# Shaping a nanobody against a DUF6455 protein

The starting design is a nanobody that sits on a largely helical surface of a DUF6455 domain-containing protein from Roseobacteraceae.

Target sequence: MHDLDKLKRHAALFDEMAQLQDVDLEQAMLDGHLSIPDLDDAVLRCANCKEPRACAVWQAQQSVPVIQPPAYCQNQELFTELKEG

Starting nanobody: DVQLQESGGGSVQAGGSLTLSCTASGLPNGIYILGWYRQAPGKERELIATITFGRLTIYKDSVQGRFIITRDNTGDNTKSTVTLQMNRLKPEDTAVYYCNTEDVVFEDETWGQGTRVTVSS

A model of the two together, with the target as the first chain:
Amino acid sequence: MHDLDKLKRHAALFDEMAQLQDVDLEQAMLDGHLSIPDLDDAVLRCANCKEPRACAVWQAQQSVPVIQPPAYCQNQELFTELKEG
Amino acid sequence: DVQLQESGGGSVQAGGSLTLSCTASGLPNGIYILGWYRQAPGKERELIATITFGRLTIYKDSVQGRFIITRDNTGDNTKSTVTLQMNRLKPEDTAVYYCNTEDVVFEDETWGQGTRVTVSS
């Protein structure tokens, strides 16, 4: 079980990564494209990422919508699905 | 500078409810988390609940289902109001509750002054 401090940080990283791609996670959930278990899995995948500091720094440098996350992102497939849906 | 102001603390009987509010202003650009921690006498400060800009929530297991954190962003990213609805309160919930913001990149935290919650048997 991941500790709460780690989970809160990865929830924030996942949320911001979605925002940077113009993916509205709340709307995706309302539309039925993202379930609560899918969201939990996404945060857990993010928590197992080997590059969390690089991710945070990269996100802080972006000022416009991005097309996709960095290659190391463990949620590439999920974000691709959400952008197509 | 980030400024946090809590309100809503007080005394209540076990089984009762309280709502805490935190107004955050001066939030910097970047990735940050808003949340509530608490500290009971003689114990370390502990995380209770956090919420992201997109309203993703994390809860401590012992408050899951009883506490609800919500967030209202007031027209720009530099201000936010965070609310903690506390239901079915227990004496072990007695603590000083602190509003917190954490910058994920720099891991810097800002704390409010705290608001006292007392739950009597």

Residues are numbered sequentially along each chain, without an antibody numbering scheme. The binder's CDR1 lies over target K8, R9, A12, E16 and Q59, while CDR2 reaches D15, Q19, E26 and a hydrophobic patch including L25 and L39. CDR3 forms salt bridges with target K8 and R9 and hydrogen bonds with target R53. Framework residues Y37 and L47 also meet target K8.

All structures and outcomes here reflect a prediction model's reading of the interface, and none is a laboratory measurement. Each candidate carries one or more swaps in the binder and is compared with the working design, the best so far.

## 1. I33V

What does I33V do in CDR1? Predicted affinity is essentially unchanged, and the starting design stays. Isoleucine packs against target K8, R9 and A12, whereas the smaller valine reaches only K8. New contacts elsewhere, including a hydrogen bond from binder Y37 to target D5, may offset the difference.

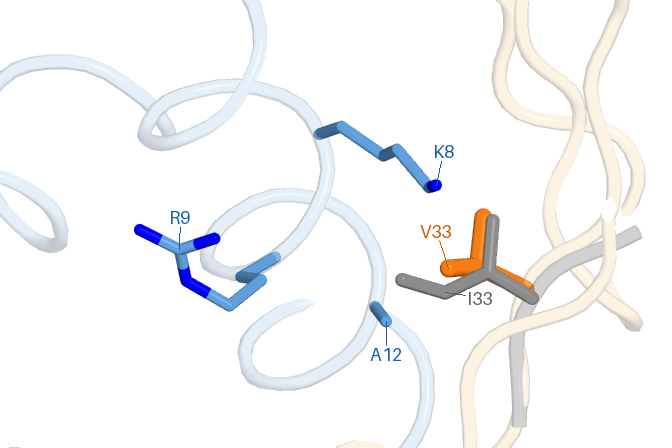
I33V is shown beside target K8, R9 and A12, with the old side chain gray, the new one orange and target residues blue. Here and below, any dashes link polar atoms that lie close in one sampled model; the description keeps to bonds found in a majority of the models.

## 2. L56R

How does L56R in CDR2 fare? The candidate is predicted to bind worse and is dropped. Arginine keeps leucine's packing on target D15 and L25 and adds a salt bridge to D15, but loses L39. The ion pair probably cannot repay the cost of placing a charge beside hydrophobic residues.

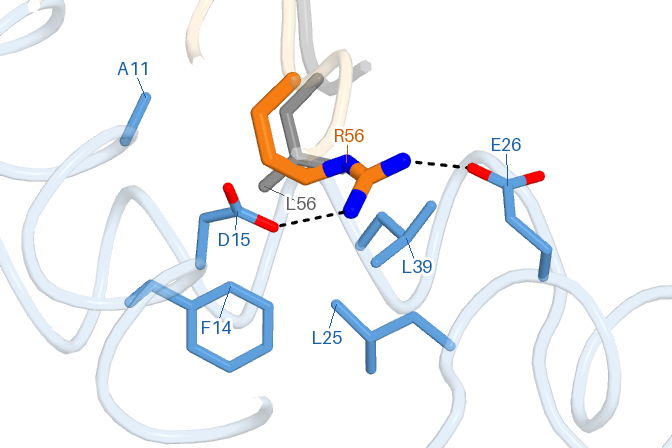
L56R is shown with target D15, L25 and L39.

## 3. T52A+I58L+E102W

What follows from T52A+I58L+E102W? The result is a predicted loss, so none is kept. Binder A52 lacks threonine's hydrogen bond to target D15 and its packing on A11 and A12. Binder W102 rests against target K8 and R9 but cannot replace glutamate's salt bridges, while binder L58 adds a contact with target L4. The missing polar bonds are plausible causes, though the swaps are not tested separately.

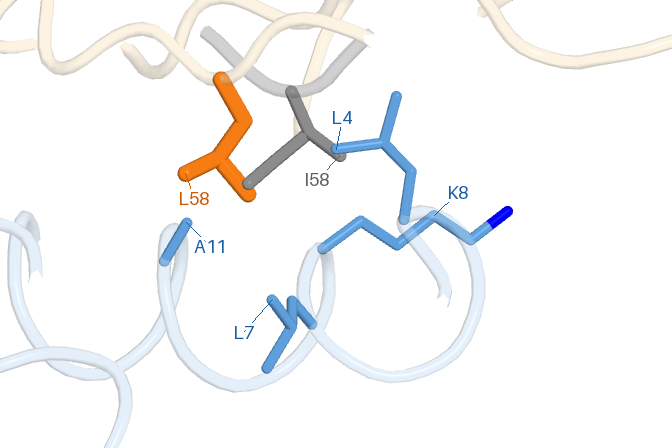
I58L is shown with target L4, L7, K8 and A11.

## 4. I33Q

Does I33Q help or hurt? It is expected to hurt badly and is discarded. Glutamine still touches target K8 and A12 but gives up R9. Valine loses that contact harmlessly, so polarity is the likelier problem: an amide is poorly suited to lying against alanine and the hydrocarbon stem of lysine.

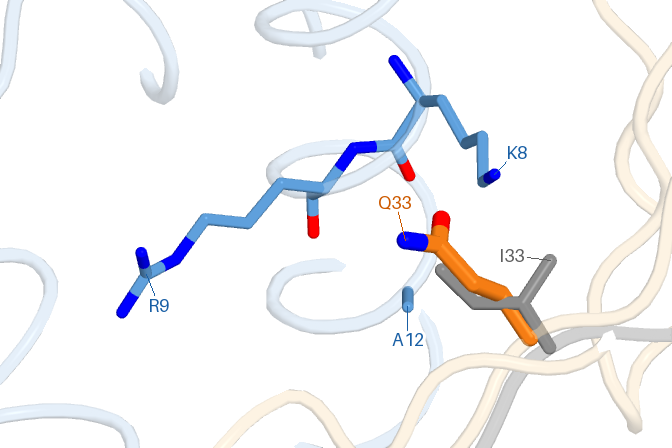
I33Q is shown with target K8, R9 and A12.

## 5. I33V+F53R+V104L

How does I33V+F53R+V104L compare? It is predicted to bind better and becomes the working design. Where binder F53 simply packs on target Q19, arginine hydrogen-bonds to it and forms a salt bridge with target E16. In CDR3, L104 keeps target L13 and adds R9, although the backbone hydrogen bond to target R53 disappears. Binder V33 packs on target K8 and A12. Since I33V alone is neutral, the other swaps probably matter more, but their shares are unknown.

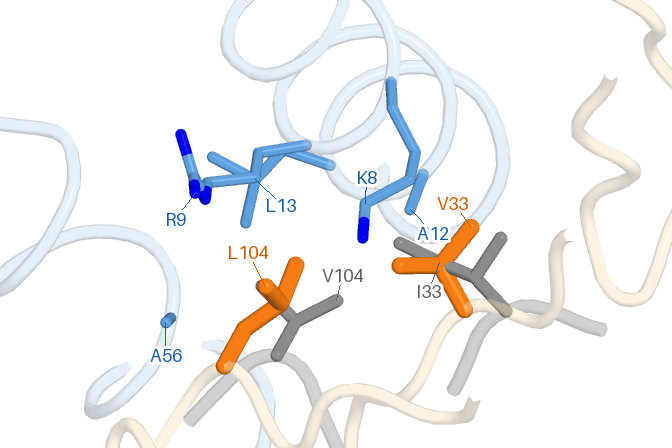
V104L and I33V are shown with target K8, R9, A12 and L13.

## 6. I31E+G54I+L104R

What happens with I31E+G54I+L104R? Predicted affinity decreases sharply, and the candidate is rejected. The model cannot place it reliably, so explanations rest on the earlier structure. Binder E31 would bring negative charge toward target E16, and binder R104 positive charge toward target R9. Isoleucine might also crowd the spot where binder G54's backbone bonds to target D15.

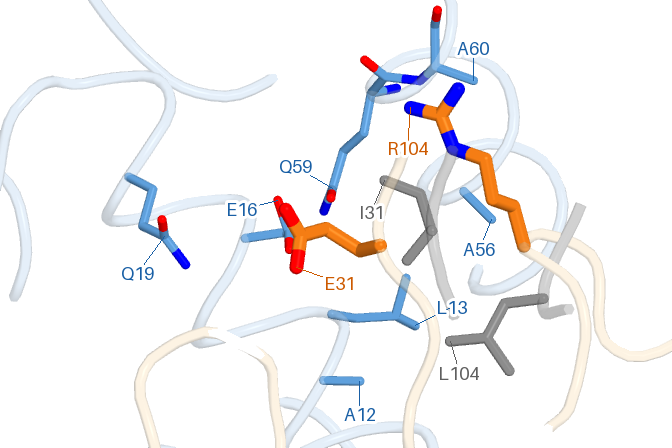
I31E and L104R are laid onto the earlier design's pose, near target A12, L13, E16 and Q59.

## 7. T52V+I58F

Where does T52V+I58F lead? It brings a predicted loss, and the working design stands. Binder V52 preserves threonine's packing but has no hydroxyl to bond with target D15. Binder F58 trades target L4 and L7 for L39 and V43 while keeping A11. Either change could be responsible, though T52A removes the same hydrogen bond in another candidate with a predicted loss.

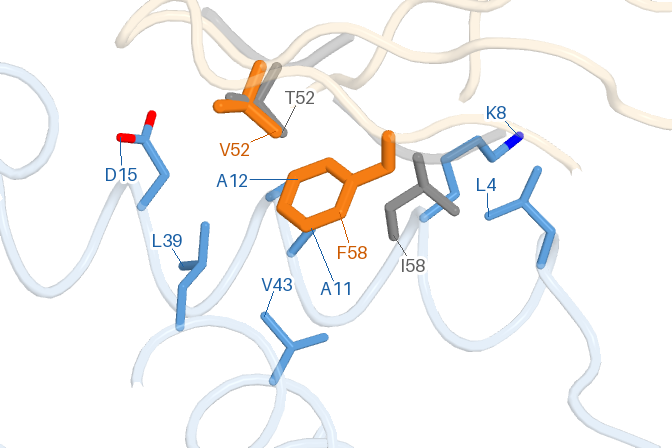
I58F and T52V are shown with target L4, A11, D15, L39 and V43.

## 8. G30R+L56V

What is the effect of G30R+L56V? Predicted affinity increases, and both swaps are carried forward. Binder G30 has no consistent partner, but arginine's long side chain can reach out, and it hydrogen-bonds to the backbone of target Q59 and Q62. Binder V56 keeps target D15 and L39 while releasing L25, and binder L104 regains the backbone bond to target R53. The new CDR1 bonds are an appealing explanation, but neither swap is isolated.

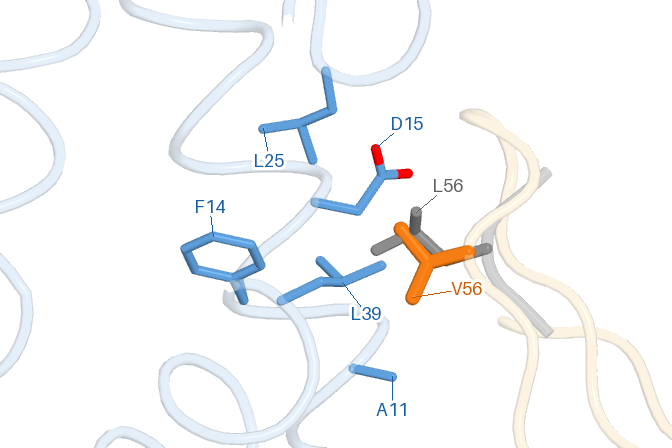
L56V is shown with target D15, L25 and L39.

## 9. V56M

How does V56M perform? This swap is expected to hurt, so valine stays. Methionine adds target A11, F14 and L25 to valine's contacts. Elsewhere, however, binder R30 loses its bond to target Q62, binder I31 leaves target A60, and binder N100 loses its bond to target K8. The longer side chain may shift the whole nanobody, gaining local packing at the expense of overall fit.

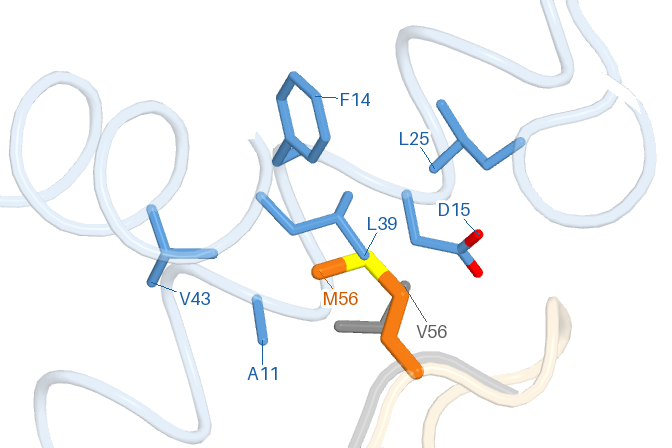
V56M is shown with target A11, F14, D15, L25 and L39.

## 10. L104P

What does L104P do in CDR3? It causes a large predicted loss and is not kept. Leucine packs on target R9 and L13, with a backbone hydrogen bond to target R53. Proline loses all of this and only grazes target R9 and A56. Its ring restricts the backbone and offers little reach, which probably spoils the loop's fit.

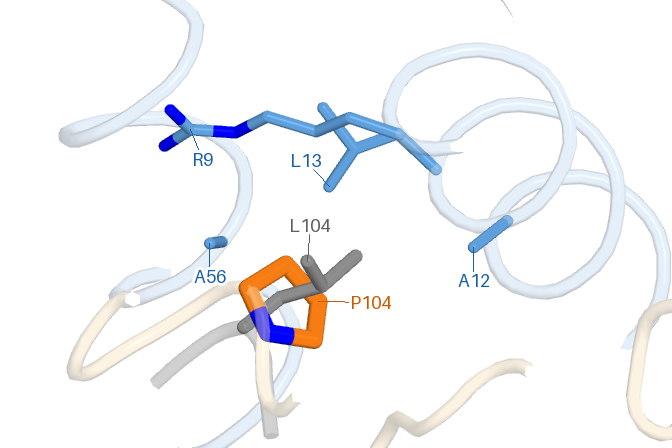
L104P is shown with target R9, A12, L13 and A56.

## 11. R53G+F106I+E109D

How does R53G+F106I+E109D turn out? The candidate is predicted to bind worse and is set aside. Glycine gives up binder R53's salt bridge to target E16 and hydrogen bond to Q19. Binder positions 106 and 109 have at most faint contact before or after, making the missing arginine the likeliest cause.

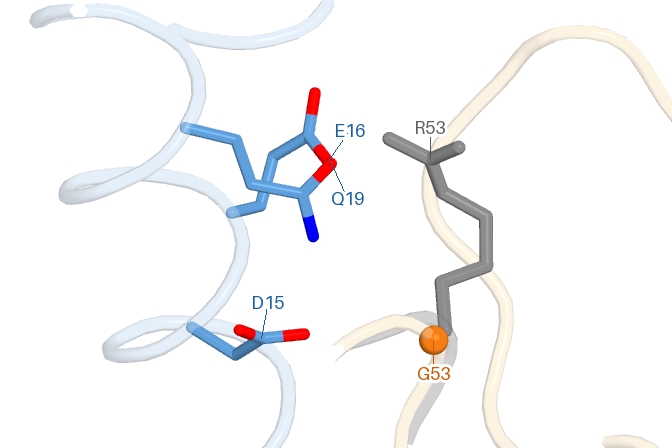
R53G is shown with target D15, E16 and Q19.

## 12. N29S

Does N29S in CDR1 make a difference? It yields a predicted gain and joins the working design. Neither asparagine nor serine touches the target consistently. Elsewhere, binder L104 picks up target A12, while binder E102 loses its salt bridge to target R9. These contacts do not clearly explain the result, though an effect on loop shape is possible.

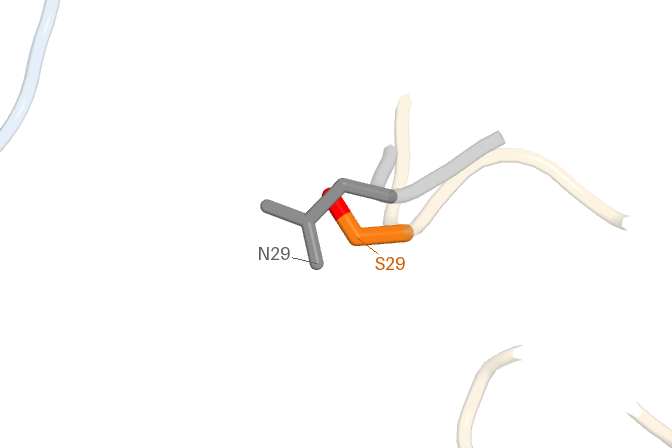
N29S is shown with no target residue close enough to be drawn.

## 13. G54D+Y59E

What comes of G54D+Y59E? Predicted affinity decreases steeply, and both swaps are dropped. Binder D54 retains glycine's backbone bond to target D15 and adds a hydrogen bond to Q19, but places its negative charge close to D15's. Binder position 59 merely brushes target L4 with either side chain. Repulsion at position 54 therefore seems the stronger explanation.

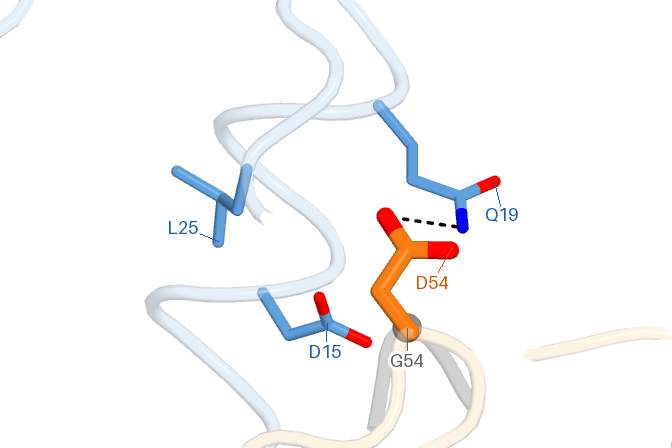
G54D is shown with target D15, Q19 and L25.

## 14. R53Y+E102H+L104R

How does R53Y+E102H+L104R fare? It is predicted to bind far worse and is rejected. No trustworthy binding arrangement emerges. Judging from the working design, binder Y53 would forfeit the salt bridge to target E16, and binder H102 the one to target K8. Binder R104 would again put a charge near target R9 and L13.

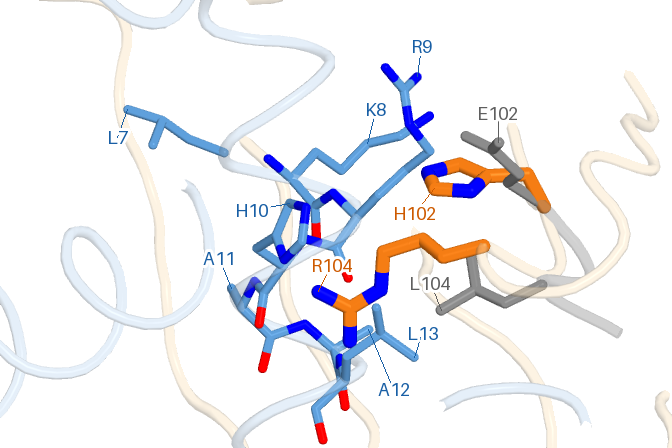
L104R and E102H are laid onto the earlier design's pose, near target K8, R9, A12 and L13.

## 15. R53T+I58V+L104V

What results from R53T+I58V+L104V? The predicted loss is large, so the working design stays. Binder T53 hydrogen-bonds to target D15 and Q19 but cannot form the salt bridge to E16. Binder V58 exchanges target A11 for L4, and binder V104 keeps target L13 and R53 but loses R9 and A12. All three side chains shrink, and their costs may add up.

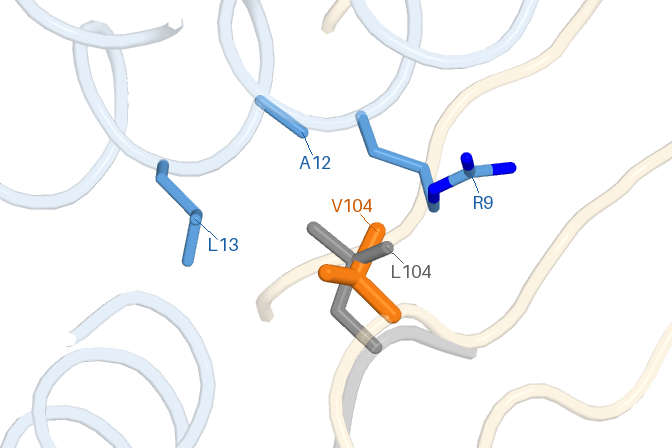
L104V is shown with target R9, A12 and L13.

## 16. R30K+L104F+V105T

What does R30K+L104F+V105T change? The combination is expected to hurt greatly and is discarded. Binder K30 preserves arginine's bonds to the backbone of target Q59 and Q62. Binder F104, however, shifts toward target K8, losing L13 and the backbone bond to target R53. Binder T105 also loses its backbone bond to that arginine and only skims target A56 and A60. The damage appears to lie mainly in CDR3.

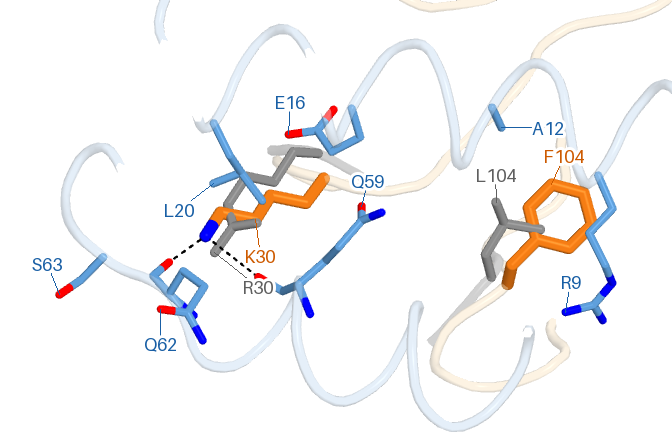
R30K and L104F are shown with target R9, A12, E16, Q59 and Q62.

## 17. L104I+E107L

How does L104I+E107L compare? Predicted affinity decreases, and neither swap is retained. Binder I104 keeps all of leucine's partners. Binder L107 still packs on target R53 but cannot form glutamate's salt bridge with it. That lost charge pairing is the likelier cause, although isoleucine's different branching may contribute.

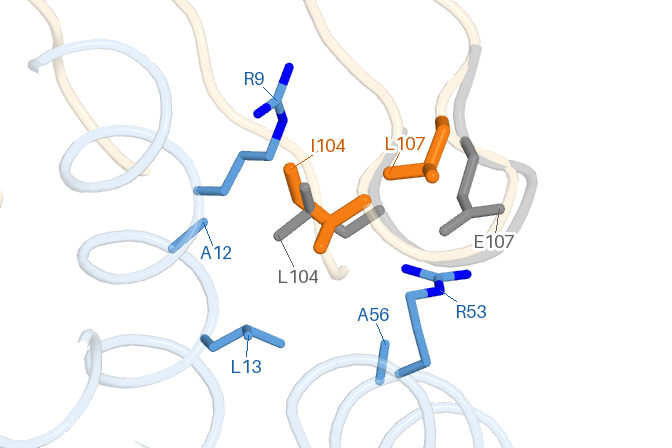
L104I and E107L are shown with target R9, A12, L13 and R53.

## The resulting design

The best design overall is candidate 12, carrying N29S+G30R+I33V+F53R+L56V+V104L. It is predicted to bind far better than the start, with a confidently modelled interface.

Final nanobody: DVQLQESGGGSVQAGGSLTLSCTASGLPSRIYVLGWYRQAPGKERELIATITRGRVTIYKDSVQGRFIITRDNTGDNTKSTVTLQMNRLKPEDTAVYYCNTEDLVFEDETWGQGTRVTVSS

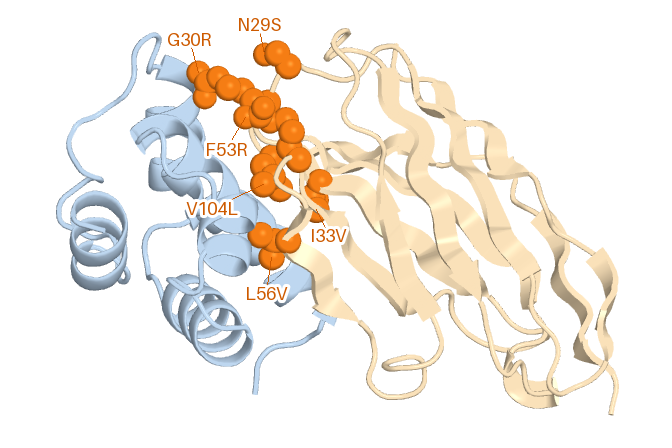
The final complex is shown with the target pale blue, the binder pale orange and side chains that differ from the start as orange spheres.

## What this target wants

The predictions favor charges matched to the target's own: binder R53 against target E16, binder E102 against target K8, and binder E107 against target R53. They also favor hydrogen bonds from binder T52 and G54 to target D15, and from binder R30 to the backbone of target Q59 and Q62. Most of these preferences come from combined swaps and remain tentative. Serine is preferred to asparagine at binder position 29, for unclear reasons.

For packing, the predictions favor aliphatic side chains of modest size on the binder: isoleucine at 31 and 58, valine or isoleucine at 33, valine at 56 and 105, and leucine at 104. They argue against glutamine at 33, arginine or methionine at 56 and proline at 104, and less directly against an acid at 54 or arginine or phenylalanine at 104. Extra contacts are expected to help only when their chemistry suits the site and the rest of the interface stays in place.